Q: The target is a helix-turn-helix transcriptional regulator from Hamadaea, possibly a single domain of it: MAHDDCYGFVSDCRIRAVTELLSHTWDPVVLIALRPGPQRRSTLITAIGDISDKALTESLRRLTDRGLVTRTSESTARNVEYRLTPVGASLVQGPLATIGQWAMDHGDELLEPAAA

The starting design is a 66-residue minibinder: SPDSRELRGVLLFQKAFNALLDGEEPSPRKYEITKSAFARFAMSAAGLSRETAERAFEETVRRARS

This is the structural model for those sequences.
């Protein structure tokens, strides 16, 4: 799919971009965790808390493949950090911040368990 | 800290939304809050109208569960 094949008559392009991001539990969470700046994997795991090593690896791969995150390579490969790209930062600064605030305002409803 | 609260908020939404995609039956209130959060994101990130964003939410849930 070319990046401009989303005409006004084809509503799926923008919808698909949104649903793809949100359909992976950890992807928006990892983006938010990168707001303070470049982070190592261990720092991300600690900041997020509930994520496994495997889930973080898969999330970082998807986000990097989509151009939302990039690896920062210093002269030593052992100091790999991840950071937001400009596009990733724009999602964090606006749209995802809006979700975060809304979710905290309605947290009781979102924590409601499924029926037994 | 502010970063922790926002991160936790996004995680709460993500767990609710993805559980819905996986077939969980939420209360009507939880469903509506989840739909509203999705719509706010879609309106902000993709420029969709609220009407279109809410339809997208319902279609996404329907397709994931079929």
């Amino acid at each position: 799919m070319a990046h401009d094949d989303c005409y006004g008559f084809v509503s799926d392009c923008r919808i698909r971009a949104v649903t793809e991001l949100l359909s992976h539990t950890w992807d928006p969470v990892v983006l938010i965790a990168l707001r303070p700046g470049p982070q190592r994997r261990s720092t991300l795991i600690t900041a997020i808390g509930d994520i496994s090593d495997k889930a973080l690896t898969e999330s970082l791969r998807r986000l990097t493949d989509r151009g939302l995150v990039t690896r920062t390579s210093e002269s030593t490969a052992r100091n790999v950090e991840y950071r937001l790209t400009p596009v990733g930062a724009s999602l964090v600064q606006g749209p995802l911040a809006t979700i975060g605030q809304w979710a905290m305002d309605h947290g009781d409803e979102l924590l409601e368990p499924a029926a037994a | 800290s502010p970063d922790s609260r926002e991160l936790r908020g996004v995680l709460l939404f993500q767990k609710a939304f993805n559980a819905l995609l996986d077939g969980e039956e939420p209360s009507p209130r939880k469903y509506e809050i989840t739909k509203s959060a999705f719509a706010r994101f879609a309106m902000s990130a993709a420029g969709l109208s609220r009407e279109t964003a809410e339809r997208a939410f319902e279609e996404t849930v329907r397709r994931a569960r079929s």

Where do they meet?

A: The binder's first helix lies along the target's stretch from Leu22 to Arg35. Its second runs across target residues from Pro95 to Leu110 and reaches Arg14 and Val18, while its third touches target Ile15 and Thr19. All structures and effects on binding here are computed predictions, not laboratory measurements.

Q: What does p.Ser44Val do?

A: It is expected to enhance affinity and becomes the baseline. Binder Ser44, in the second helix, rests against target Pro95; valine keeps that contact and also reaches Thr98. A branched, nonpolar side chain probably suits the proline ring and threonine methyl better than a hydroxyl does.

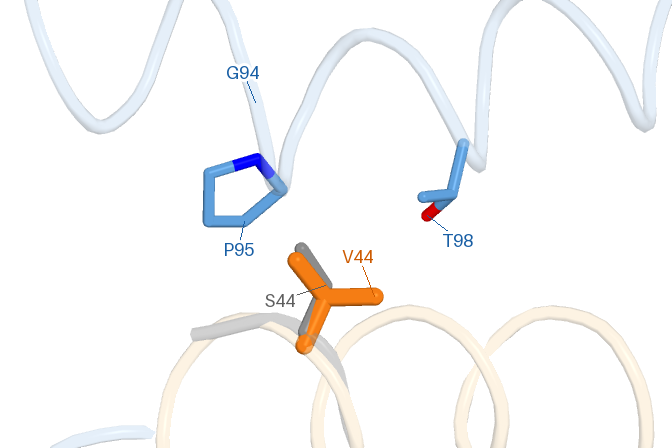
The p.Ser44Val substitution beside target Gly94, Pro95 and Thr98, with the old side chain gray, the new one orange and target residues blue. Here and below, any dashes link polar atoms that lie close in one sampled model; a bond that most other predictions lack is treated as absent in the text.

Q: And p.Glu6Asp/p.Phe17Tyr/p.Ala46Leu?

A: This variant scores above the baseline, and all three substitutions carry forward. In the binder's first helix, Asp6 preserves the salt bridge to target Arg35 and now packs against it, while Tyr17 meets target Leu22 as phenylalanine did. Binder Leu46, in the second helix, keeps alanine's contacts with target Arg14 and adds Ile15 and Val18. That extra hydrophobic coverage may help, but no substitution can be credited alone.

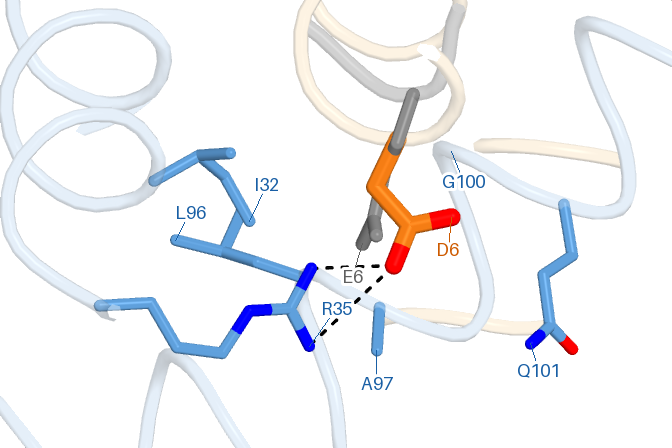
The p.Glu6Asp substitution near target Ile32, Arg35 and Ala97.

Q: How does p.Ala37Lys/p.Phe41Thr/p.Leu48Met fare?

A: It scores far below the baseline. No reliable bound arrangement emerges, so only the old contacts offer clues. Binder Ala37 sits against target Trp102, loop residue Leu48 against target Ile15, and Phe41 among target Val18, Leu22, Pro95, Leu96 and Ile99. Threonine would probably leave much of that hydrophobic pocket empty.

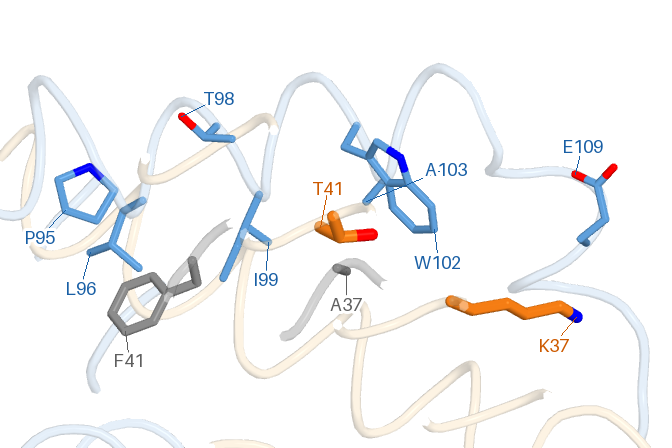
The p.Phe41Thr/p.Ala37Lys substitutions laid onto the earlier design's pose, near target Pro95, Ile99 and Trp102.

Q: What about p.Leu7Phe/p.Phe13Asp/p.Leu46Lys?

A: It is expected to reduce affinity sharply, and the binder cannot be placed with confidence. In the baseline, binder Leu7 nestles among target Val29, Ile32, Ala33 and Ile48, Phe13 meets target Ile99, and Leu46 covers target Arg14, Ile15 and Val18. Two charges on largely nonpolar surfaces, one beside an arginine of like charge, are plausible causes, as is crowding at position 7.

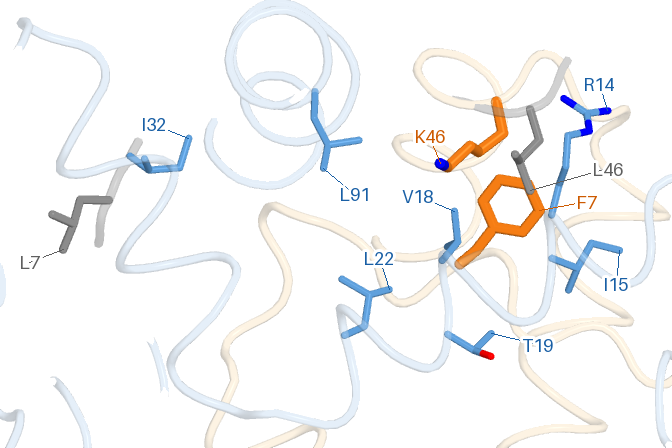
The p.Leu7Phe/p.Leu46Lys substitutions laid onto the earlier design's pose, near target Arg14, Val18 and Ile32.

Q: What happens with p.Ser4Asp?

A: Predicted affinity is essentially unchanged, and serine stays. Neither side chain makes lasting contact with the target from this spot in the first helix.

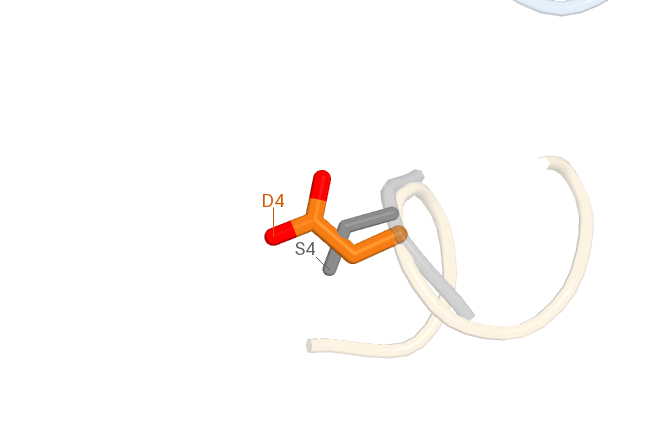
The p.Ser4Asp substitution, with no target residue close enough to draw.

Q: And p.Ile33Val/p.Ser36Glu/p.Leu48Val?

A: Together they are expected to enhance affinity, giving a new baseline. Binder Val33 retains isoleucine's packing against target Trp102, His106, Glu109 and Leu110, and gains a backbone hydrogen bond to Trp102. Binder Glu36 leans on that tryptophan as serine did, while Val48 lets go of target Ile15. Nearby, binder Arg29 gains a salt bridge to target Glu112. The second helix may seat better, though the individual contributions are unresolved.

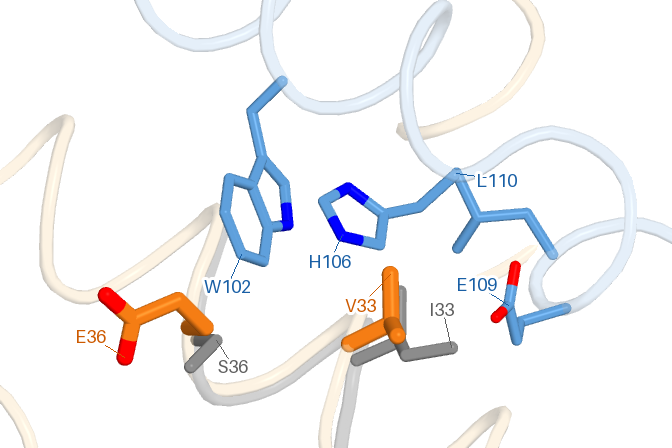
The p.Ile33Val/p.Ser36Glu substitutions beside target Trp102, His106, Glu109 and Leu110.

Q: What comes of p.Leu12Ile/p.Glu25Arg/p.Lys30Leu?

A: The variant scores below the baseline. Binder Ile12 still meets target Leu111, but loop residue 25 loses its backbone hydrogen bond with target Ala115. Binder Lys30 lay against target Glu109 and Leu110 and hydrogen-bonded to the Glu112 backbone; leucine only grazes Leu110. Binder Ser27 and Arg29 also lose their polar links to Glu112, suggesting a looser hold on the target's acidic tail.

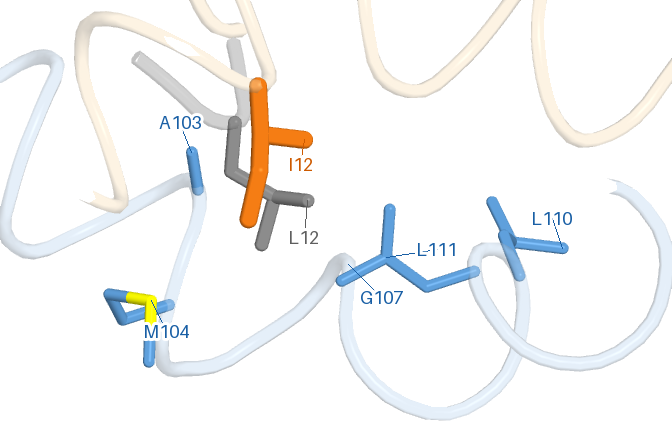
The p.Leu12Ile substitution near target Met104, Leu110 and Leu111.

Q: How about p.Phe13Val/p.Phe38Ile/p.Thr52Asn?

A: A large reduction in affinity is expected. Binder Phe13 and Phe38 both pack against target Leu22, and neither replacement reaches it. Val13 also only brushes target Ile99, though Ile38 keeps target Thr19. Position 52, in the third helix, is marginal either way. Removing two rings probably leaves hydrophobic surface poorly covered.

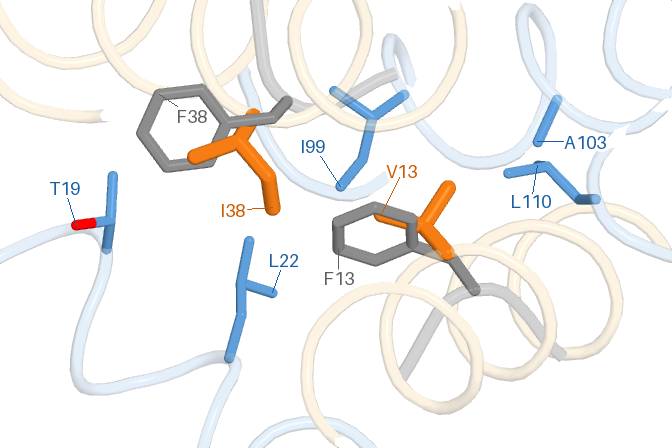
The p.Phe13Val/p.Phe38Ile substitutions near target Thr19, Leu22 and Ile99.

Q: What does p.Val10Lys do?

A: It scores far below the baseline, yielding no dependable model of the complex. Binder Val10, in the first helix, fits against target Pro28, Val29 and Ile32. Lysine would probably force a long, charged side chain into that nonpolar patch, and here the loss belongs to one substitution.

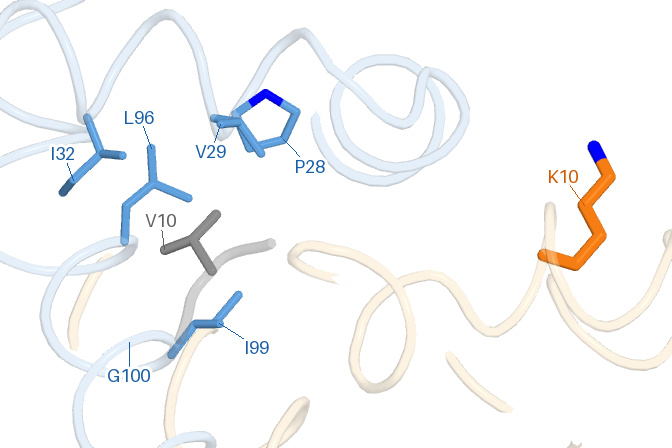
The p.Val10Lys substitution laid onto the earlier design's pose, near target Pro28, Val29 and Ile32.

Q: And p.Arg40Ile?

A: It scores about level with the baseline, which keeps arginine. Both side chains lie against target Thr98 and Trp102, so the charge seems dispensable. Isoleucine also reaches target Ile99, without evident benefit.

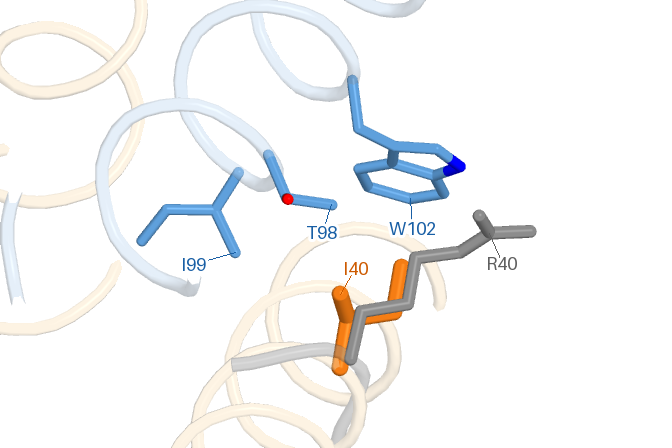
The p.Arg40Ile substitution beside target Thr98, Ile99 and Trp102.

Q: What about p.Ala16Val/p.Ala37Lys/p.Phe41Arg?

A: Affinity is expected to fall steeply, and the binder's placement is uncertain. Binder Ala16 only skims target Leu110 in the baseline. Arginine would bring a charge into the hydrophobic pocket around position 41, and lysine could crowd target Trp102, but their effects cannot be separated.

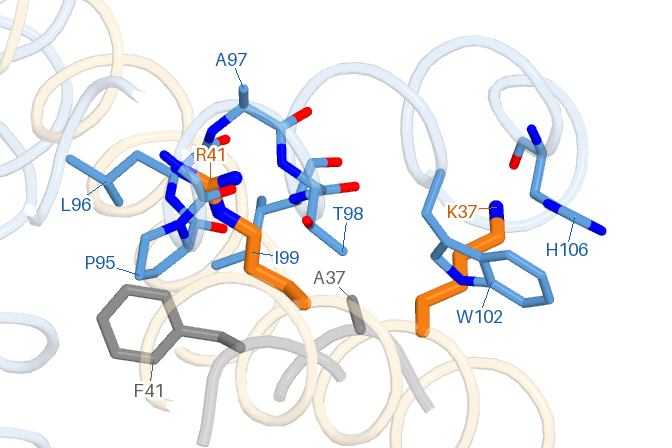
The p.Phe41Arg/p.Ala37Lys substitutions laid onto the earlier design's pose, near target Pro95, Leu96 and Trp102.

Q: How does p.Phe41Tyr fare?

A: Little change in affinity is expected, and phenylalanine remains. Tyrosine keeps the contacts with target Val18, Leu22, Pro95, Leu96 and Ile99. The ring apparently fills the pocket equally well with a hydroxyl attached.

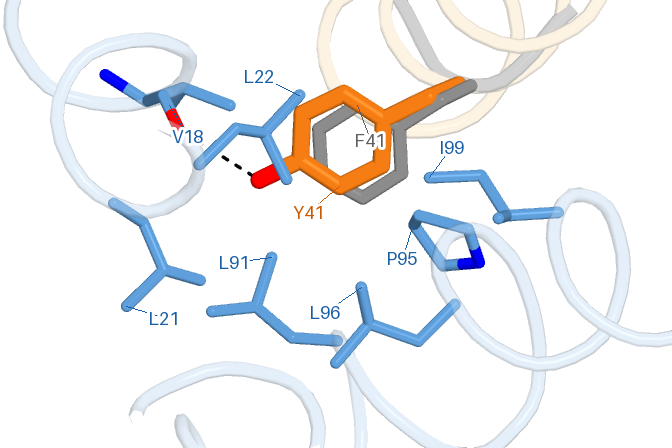
The p.Phe41Tyr substitution among target Val18, Leu22, Pro95, Leu96 and Ile99.

Q: And p.Gly9Thr/p.Glu25Trp/p.Arg29Lys?

A: This scores far below the baseline. Binder Gly9, in the first helix, hardly meets target Gly100, Ala103 and Met104; threonine packs against them and hydrogen-bonds to the Gly100 backbone. Meanwhile binder Trp25 loses the link to target Ala115, and Lys29 lacks arginine's salt bridge to target Glu112. Those losses may outweigh the new contacts, or threonine may wedge the helices apart.

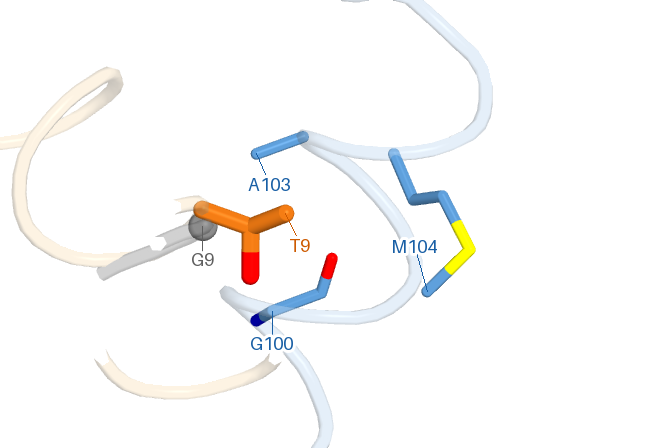
The p.Gly9Thr substitution beside target Gly100, Ala103 and Met104.

Q: What happens with p.Gly9Val/p.Glu25Ile/p.Phe41Met?

A: The combination is expected to reduce affinity greatly. Binder Val9 presses against target Ile99 and Ala103, and Ile25 loses the bond with target Ala115. Binder Met41 keeps target Leu22, Pro95 and Ile99 but misses Val18 and Leu96. Crowding at position 9, a shifted loop or a less completely filled pocket could each contribute.

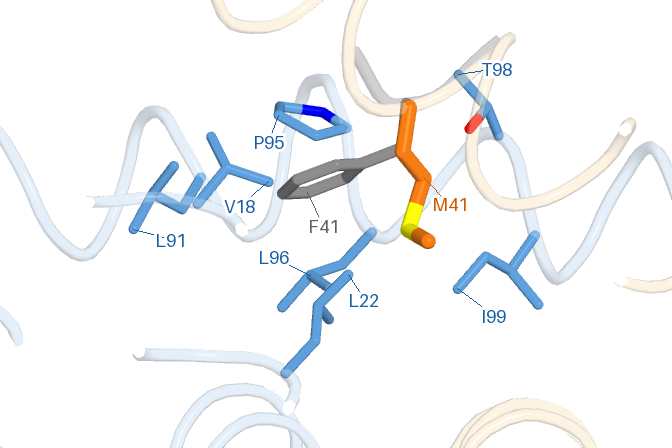
The p.Phe41Met substitution near target Val18, Leu22, Pro95 and Leu96.

Q: What about p.Leu46Ile?

A: It scores much like the baseline, so leucine stays. Isoleucine loses the backbone hydrogen bond to target Arg14 but still covers Arg14, Ile15 and Val18, suggesting that either aliphatic shape serves.

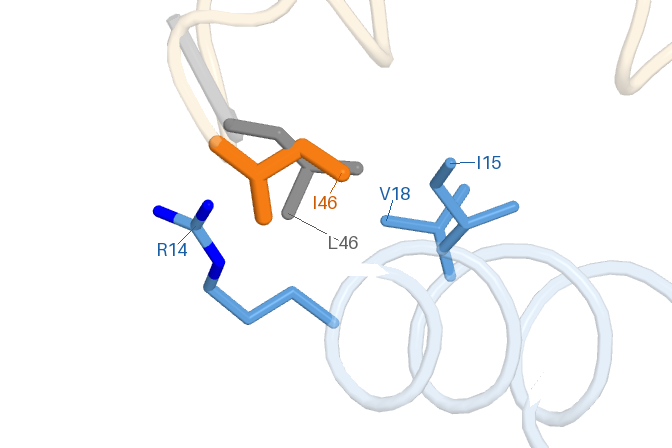
The p.Leu46Ile substitution beside target Arg14, Ile15 and Val18.

Q: And p.Ala37Lys/p.Arg40Val/p.Phe41Met?

A: It scores far below the baseline. Binder Lys37 still touches target Trp102, but Val40 loses that contact and only grazes target Thr98, while Met41 misses target Leu96. The binder's links to target Ala115 and Glu112, through Glu25 and Arg29, also break. The second helix may sit less snugly, but lysine at 37 always accompanies a change at 41, so its own cost is unknown.

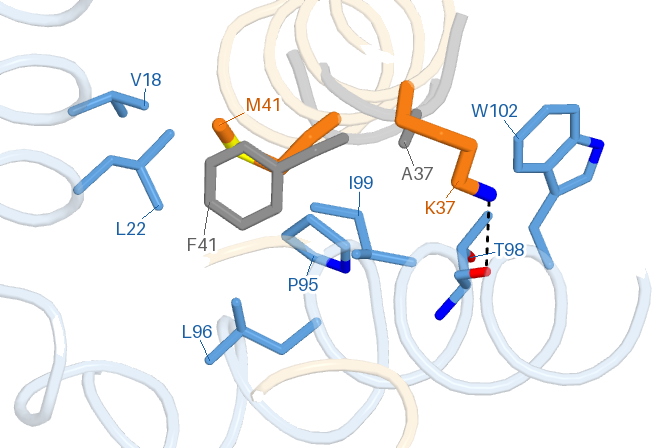
The p.Phe41Met/p.Ala37Lys substitutions near target Leu96, Ile99 and Trp102.

Q: Which design comes out best overall?

A: The one carrying p.Glu6Asp/p.Phe17Tyr/p.Ile33Val/p.Ser36Glu/p.Ser44Val/p.Ala46Leu/p.Leu48Val. It scores far above the starting design, with a confidently modelled interface.

Its sequence is: SPDSRDLRGVLLFQKAYNALLDGEEPSPRKYEVTKEAFARFAMVALGVSRETAERAFEETVRRARS

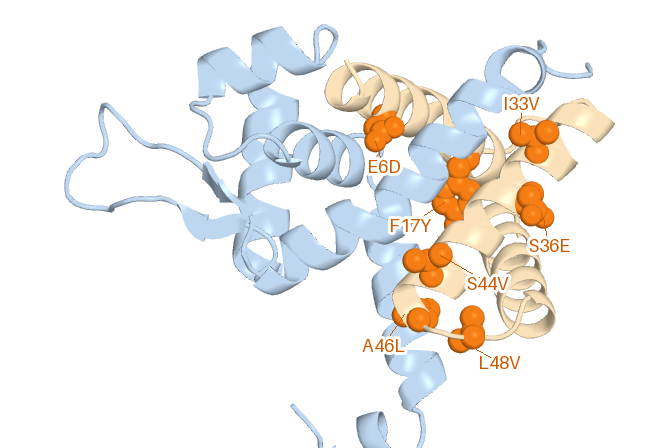
The final complex, with the target pale blue, the binder pale orange and side chains that differ from the start as orange spheres.

Q: What does this target want from a binder?

A: The predictions favor a hydrophobic center with polar edges. Single substitutions support a compact nonpolar residue at binder position 10, valine over serine at 44, either phenylalanine or tyrosine at 41, and either leucine or isoleucine at 46. Positions 4 and 40 show some freedom.

Combined variants point, less firmly, to leucine at binder position 7, rings at 13 and 38, and small residues at 9 and 37. At the edges, the models favor an acid at 6 facing target Arg35, and binder Glu25, Arg29 and Lys30 along the target's tail. Binder Gln14 and Asn18 hydrogen-bond to the target backbone around Leu22, though neither is varied.

The predictions argue against putting charges on the nonpolar patches, shrinking the aromatic side chains around target Leu22, and giving up the polar links to target Glu112.